Client: The target is diphosphoinositol-polyphosphate diphosphatase from Pentapetalae.

Target sequence: MTLESYNGDVQTVPQSENSPNDTEKERELFVPPLNFAMVDNGIFRSGFPEPVSFSFLQSLRLRSIIYLCPEPYPEVNVEFAKSNAIQVFQFGIERCKEPFVNIPDQVIREALQVLLDTENHPVLIHCKSGKHRTGCLVGCVRKIQRWCLSSIFDEYQRFAASKARISDQRFMELFDISNLRHSPLSFSCSNRC

Starting minibinder: MLTYEEVSERIRRALEEARRRGEERRARMLELSRIFLYVARMHGELSADEVYEKVRRIIEGKE

Computed backbone of the complex, before any changes:
């Protein structure tokens, strides 16, 4: 089960006629980072990018990365970002376990200011596994986009799976968007439900 | 002739349908199709029609 998630689930651009002879070089270029997904046009999410995924990330022509861990960005990731003119915005959120989970509302709001600024797109949001901290930020984006809570929770749970936390979902439920209702992003995205 | 937005919407609807039906493999392929459309547009290498031709079977549920 877990082995298949790592090795058998390497996500690639669909094999097309533009690459009929599968080569090892093309396989390396299209190895997405853990839990990689497109949130919206120009907004991506994942777990921690490893060097094997750098060619894939280069293909996205990222302008920025929103890094949600408190640890210093590793040297290899710093060099990758520099070499590709990618600005890294770090909003460190401590990893917490229930019952001591406290999602810092102000840190999420600061990250949203960067994320909602289209000058920073294309943007990658990531933490370690791409589940909890990333999921909280994406859930707040979906709330701004006027998604109903059931759809927001379905998306969160799709990535967090057995690690889903009630505290994360409660944070998203209680997150106040009254000052954010007229943001440009809310007009550019389709509502779900 | 399709626009990129029209292809994107067709993929999005198919993805929602695949998820509702529990079609996990098709849902993964449709997620990859969204990324493929984005990359193709960003690089300017394929038109929306050319992308649609490459992903049509997945959208239609044939594979």

Consultant: All structures and binding effects discussed here are computed, not measured.

Client: What happens when the binder takes Glu31Met, Phe36Ile and Met42Phe?

Consultant: It is far inferior by the score, with no reliable pose. Of these residues, only Met42 has steady contacts beforehand, resting on target Arg61 and hydrogen-bonding to it through the backbone. A rigid ring may fit poorly there, but the three mutations cannot be separated.

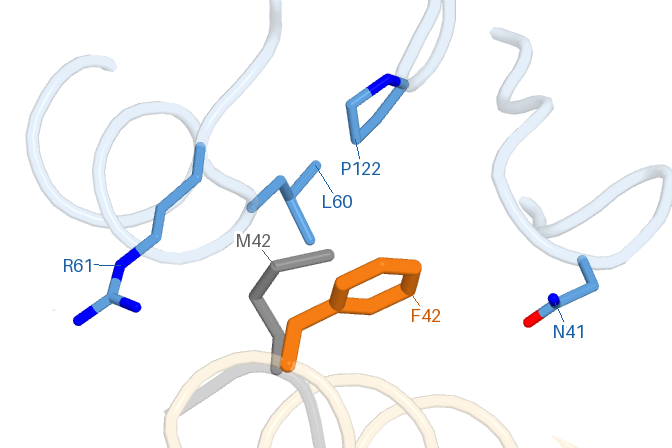
Met42Phe, overlaid on the earlier pose near target Leu60 and Arg61, with the old side chain gray, the new orange and target residues blue. Each close-up shows one of several predicted models, with close polar atoms joined by dashes; only those that persist from model to model count as bonds in the text.

Client: And Arg19Gly alone?

Consultant: Far inferior by the score, and the binder cannot be placed confidently. Arg19, in the first helix, lies against target Arg158 despite their like charges. Glycine removes that contact and tends to weaken helices; either could explain the result.

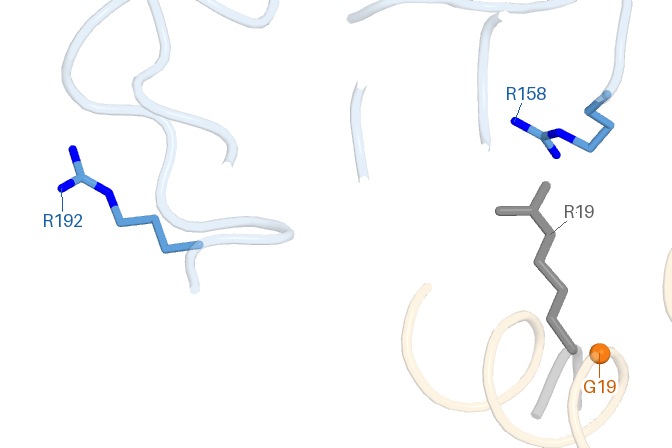
Arg19Gly beside target Arg158 and Arg192.

Client: How about Arg12Met, Glu16Ser and Arg34Leu?

Consultant: The score is essentially unchanged, so the starting sequence remains the working design. Met12 removes a like charge near target Arg192 and touches target Cys189, while Ser16 makes no lasting contact. Leu34 still lies on target Met38 but cannot form arginine's hydrogen bond to its backbone. Elsewhere, binder Arg25 gains a salt bridge to target Asp9 and binder Met42 loses its hydrogen bond. Gains and losses may cancel.

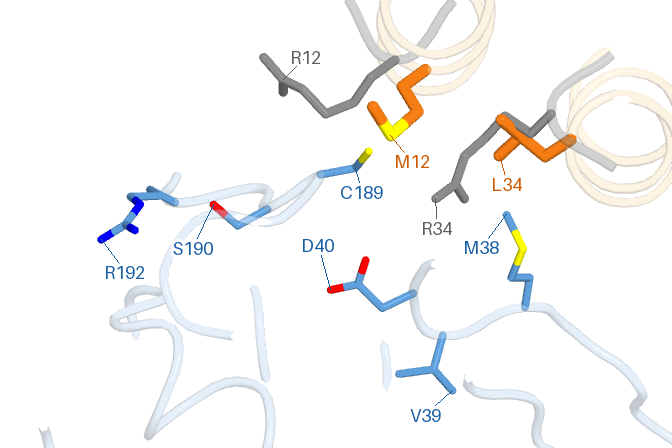
Arg34Leu and Arg12Met with target Met38, Cys189 and Arg192.

Client: What do Leu32Arg, Ile35Gly and His43Asn do?

Consultant: They leave it far inferior by the score, without a dependable pose. Leu32 has no steady partner to lose, but Ile35 rests on target Phe36 and Phe56, and His43 on target Ser59 and Arg61. Stripping a hydrophobic side chain from the second helix is a plausible cause, though untested alone.

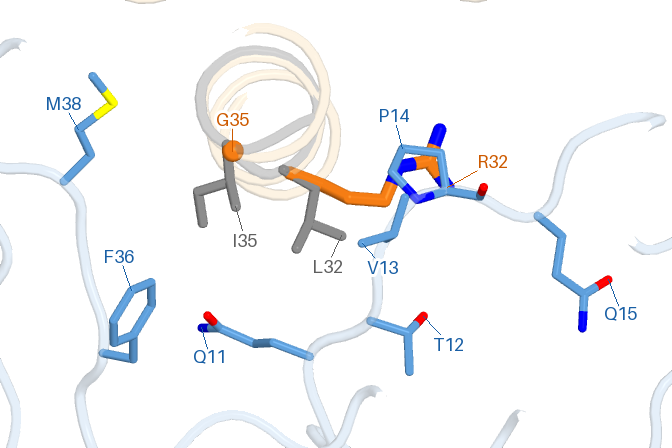
Leu32Arg and Ile35Gly overlaid on the earlier pose, with target Gln11, Phe36 and Met38.

Client: Suppose we take Glu31Asp, Arg34Thr and Ile35Phe?

Consultant: By the score that is far inferior, and no convincing complex forms. Threonine is probably too short for Arg34's hydrogen bond to target Met38, and phenylalanine may crowd the aromatic patch under Ile35. Aspartate and threonine also suit helices poorly.

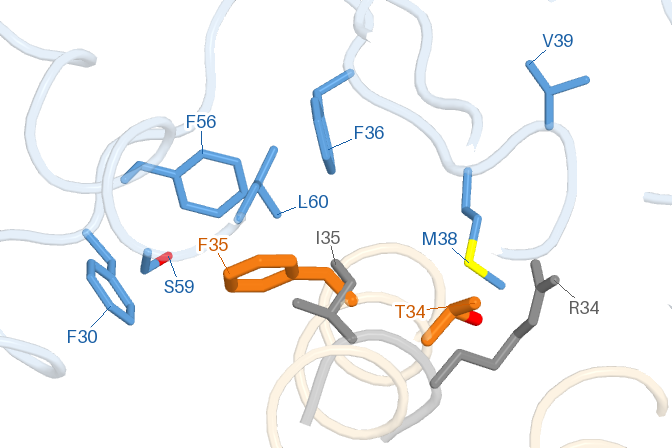
Ile35Phe and Arg34Thr near target Phe36, Met38 and Phe56.

Client: What about Arg12Met, Arg19Glu and Phe36Lys?

Consultant: The variant is inferior by the score. Glu19 replaces repulsion with salt bridges to target Arg158 and Arg192, Met12 only grazes the latter, and binder position 36 still lacks a steady partner. The pose shifts, and binder Tyr4 hydrogen-bonds to target Asn41. These attractive contacts do not explain the decline.

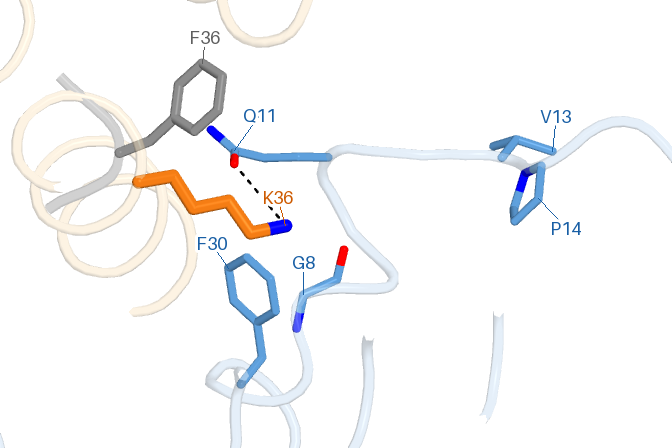
Phe36Lys with target Gln11, Val13 and Phe30.

Client: And His43Leu?

Consultant: This step is superior by the score and becomes the working design. Leucine, late in the second helix, gives up histidine's hydrogen bond to the backbone of target Ser59 but stays against target Arg61. Binder Met42 loses its hydrogen bond too, while binder Phe36 gains contact with target Tyr6. Leucine probably suits the nonpolar stem of the target's arginine and may let the helix settle differently.

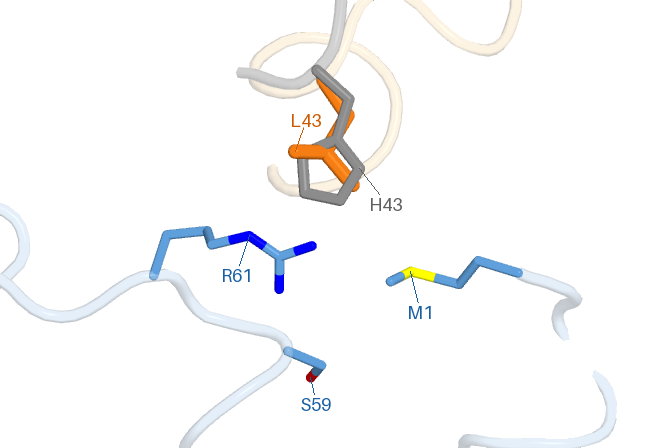
His43Leu with target Met1, Ser59 and Arg61.

Client: How do Glu31Lys, Leu32Ala and Glu45Gln fare?

Consultant: Far inferior by the score, with the placement uncertain. Leu32 now rests on target Asn7, which alanine may not reach. Lys31 would bring positive charge toward target Arg158, which Glu31 just brushes. Glu45, in a loop, has only a faint contact with target Met1 at stake.

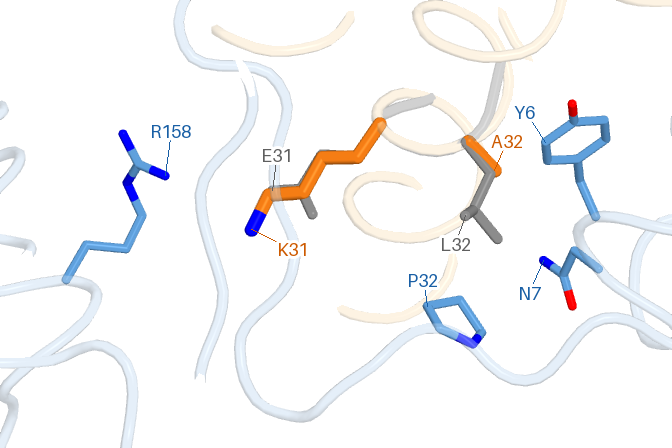
Leu32Ala and Glu31Lys overlaid on the earlier pose, near target Asn7 and Arg158.

Client: And Glu16Lys, Arg19Glu and Ile35Tyr?

Consultant: The score marks them far inferior, and no pose is trustworthy. Ile35 now sits against target Tyr6 and Phe36, where tyrosine may be too bulky. Lys16 could repel target Arg192, although Glu19 might attract target Arg158. The individual effects are unresolved.

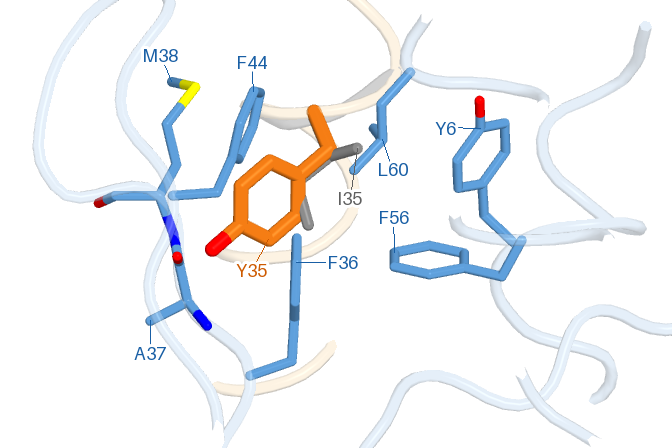
Ile35Tyr overlaid on the earlier pose, among target Tyr6, Phe36 and Phe56.

Client: What comes of Arg19Tyr, Ile35Val and Lys54His?

Consultant: A variant superior by the score, so all three enter the working design. Tyr19 keeps the contact with target Arg158 without the like charge, and aromatic rings pair well with arginine. The smaller Val35 still meets target Tyr6 and Phe36. His54, in the third helix, settles on target Leu3, which lysine hardly reaches. Binder Arg25 gains a salt bridge to target Asp9, while binder Met42 leaves target Leu60. No single mutation can claim the credit.

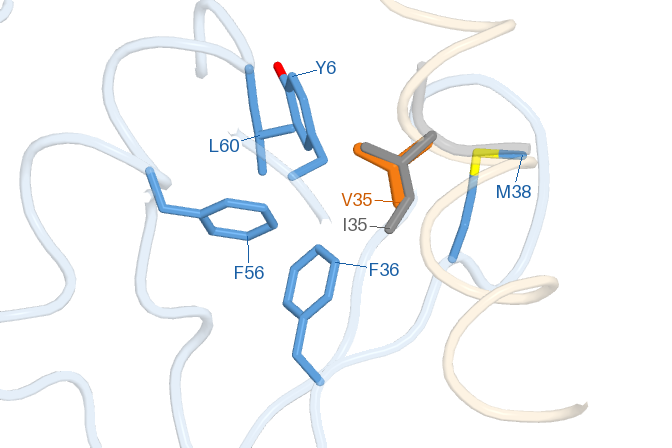
Ile35Val with target Tyr6, Phe36 and Met38.

Client: How about Tyr38Ser, Leu43Glu and Glu45Phe?

Consultant: Far inferior by the score; the prediction finds no firm pose. Tyr38 spans target Met38, Asn41, Gly42 and Phe44, a surface serine could hardly cover. Leu43's nonpolar contact with target Arg61 and Glu45's contact with target Met1 are also altered, so the lost ring is only a suspect.

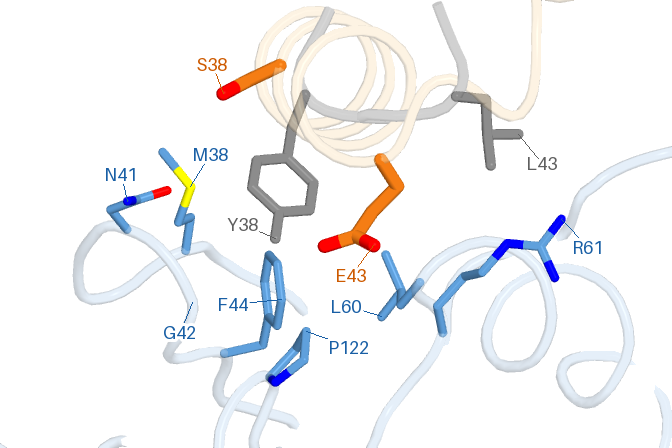
Tyr38Ser and Leu43Glu with target Met38, Phe44 and Arg61.

Client: What about Leu32Arg, Met42Ile and His54Lys?

Consultant: Together they are far inferior by the score. Arg32 keeps leucine's contact with target Asn7, adds target Tyr6 and Pro32, and hydrogen-bonds to that tyrosine's backbone. But Ile42 loses target Arg61, Lys54 scarcely reaches target Leu3, and binder Arg25's salt bridge disappears. Those losses may outweigh the new contacts.

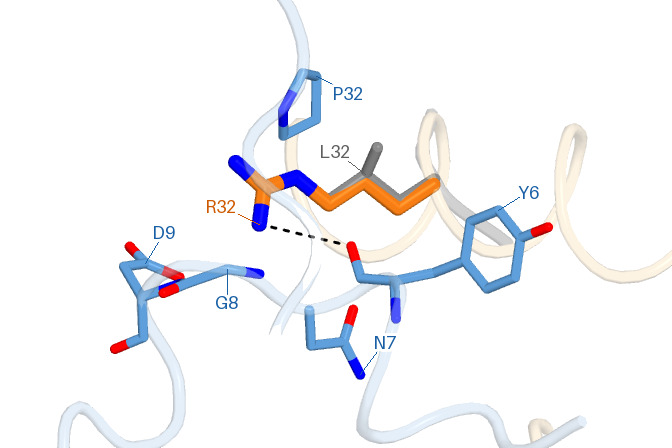
Leu32Arg with target Tyr6, Asn7 and Pro32.

Client: And Arg25Glu by itself?

Consultant: It is about level by the score, and the working design keeps arginine. A salt bridge to target Asp9 becomes a like-charge pairing at no evident cost. The bridge seems to contribute little, perhaps because water screens it.

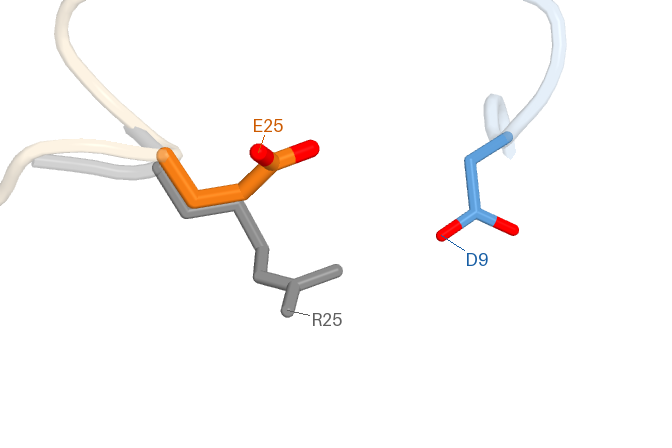
Arg25Glu beside target Asp9.

Client: What do Tyr19Leu, Glu31Gln and Tyr38Met give?

Consultant: A design far inferior by the score, in a different pose. Leu19 loses target Arg158, and Gln31 loses a light touch on target Ala37 and Met38. The binder's new Met38 abandons tyrosine's patch for target Ser59. One or both rings may help orient the binder.

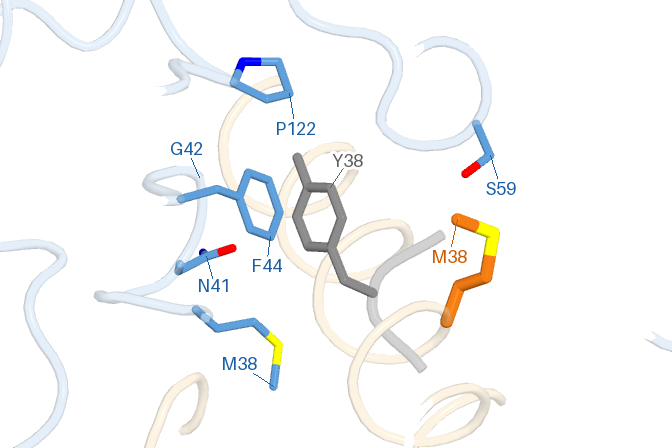
Tyr38Met with target Met38, Phe44 and Ser59.

Client: And Phe36Leu?

Consultant: By the score, inferior. Binder Phe36 now covers target Met1, Thr2, Leu3 and Tyr6, whereas leucine reaches only Leu3. Binder Met29 also loses target Asn7. Hydrophobicity alone seems insufficient here; the broad ring probably matters.

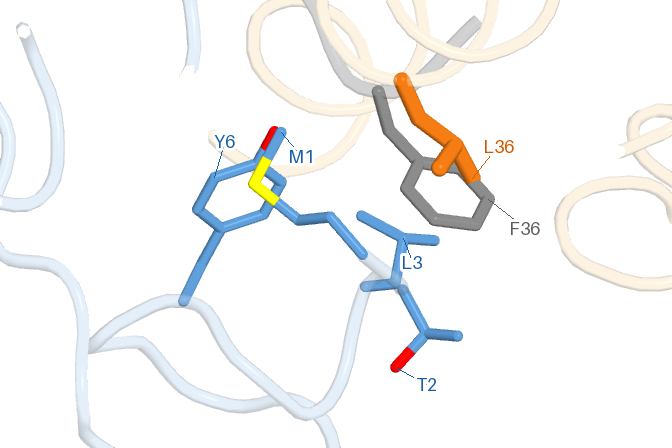
Phe36Leu with target Met1, Thr2, Leu3 and Tyr6.

Client: How do Tyr19His, Arg25Tyr and Ser33Lys turn out?

Consultant: They prove far inferior by the score. His19 stays on target Arg158 and adds a hydrogen bond, but Tyr25 loses target Asp9 and Lys33 loses serine's slight contact with target Leu3. The pose shifts: binder Glu31 and Tyr38 gain hydrogen bonds to the target backbone, while binder Met29, Val35 and Phe36 lose target Asn7, Tyr6 and Met1 respectively. Loosening from the target's N-terminus may be the cost.

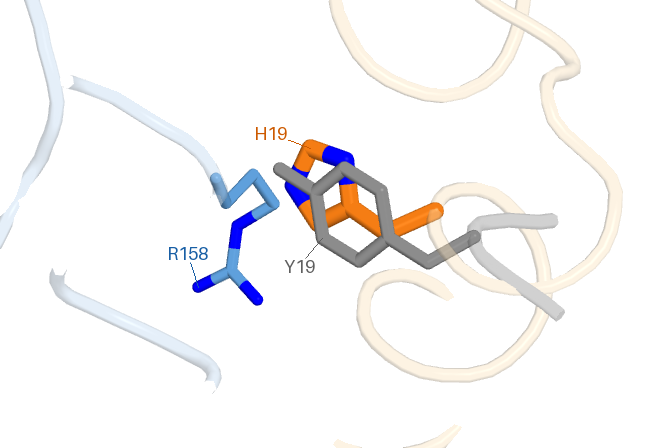
Tyr19His beside target Arg158.

Client: What about Glu16Thr, Tyr19Val and Val55Tyr?

Consultant: That step is inferior by the score. Val19 still touches target Arg158, but Thr16 loses glutamate's salt bridge to target Arg192, and Tyr55 loses valine's contact with target Leu3. The binder shifts, gaining contacts with target Ala37 and Asn41 while giving up some with target Tyr6, Asn7 and Asp9, apparently a poor exchange.

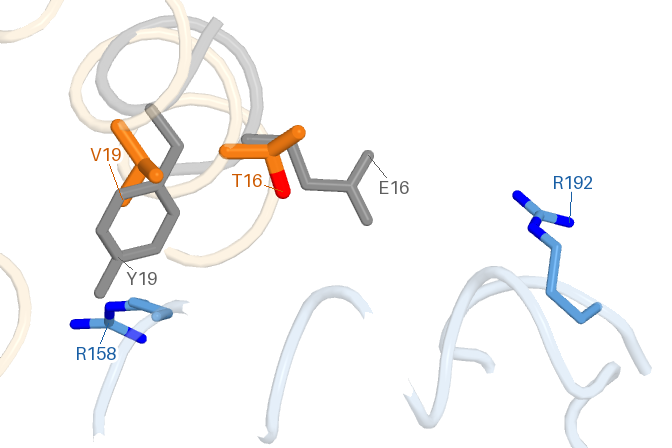
Tyr19Val and Glu16Thr with target Arg158 and Arg192.

Client: And Leu32Arg, Ala40Gly and Glu45Gln?

Consultant: The result is far inferior by the score, with no credible placement. Before the change, Leu32 lies on target Asn7, while Glu45 and, faintly, Ala40 touch target Met1. Glycine could also loosen the second helix, but the cause is not isolated.

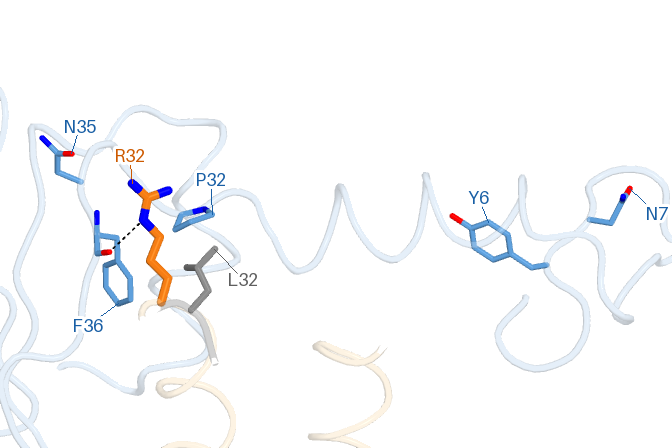
Leu32Arg with target Tyr6, Asn7 and Pro32.

Client: Which design is best overall?

Consultant: The working design, carrying Arg19Tyr, Ile35Val, His43Leu and Lys54His. It is far superior to the start by the score, and its predicted interface is confident.

Final sequence: MLTYEEVSERIRRALEEAYRRGEERRARMLELSRVFLYVARMLGELSADEVYEHVRRIIEGKE

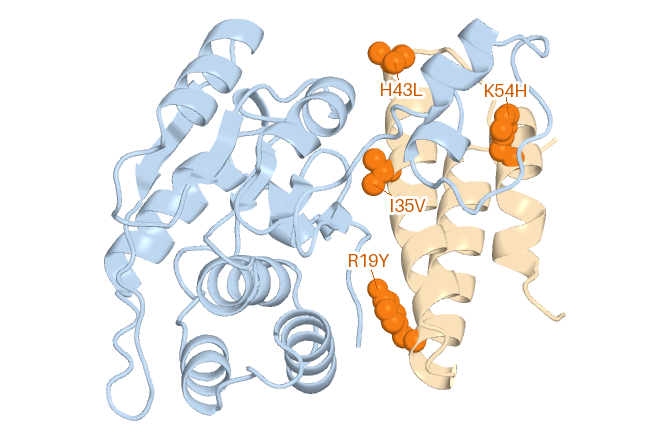
The final complex, with the target pale blue, the binder pale orange and the side chains changed from the start as orange spheres.

Client: What does this target want from a binder?

Consultant: The predictions favor a largely hydrophobic second helix: phenylalanine at 36 over the target's N-terminus, leucine at 43 against target Arg61, and, on evidence from combined mutations, tyrosine at 38 by target Met38 and Phe44 and a compact aliphatic residue at 35 by target Tyr6 and Phe36. Binder Met29, Leu32, Arg34 and Met42 extend that surface.

On the flanks, they favor a substantial side chain at 19 against target Arg158, tyrosine in the best design, with binder His54 and Val55 on target Leu3. Binder Glu16 pairs with target Arg192, though its value is not isolated, and the charge at 25 seems to matter little.

The predictions disfavor glycine at 19 and leucine at 36. Less certainly, they disfavor glycine or aromatics at 35, arginine at 32, and replacing binder Tyr38 or Met42. Above all, they favor preserving this packing over trading it for extra hydrogen bonds or salt bridges.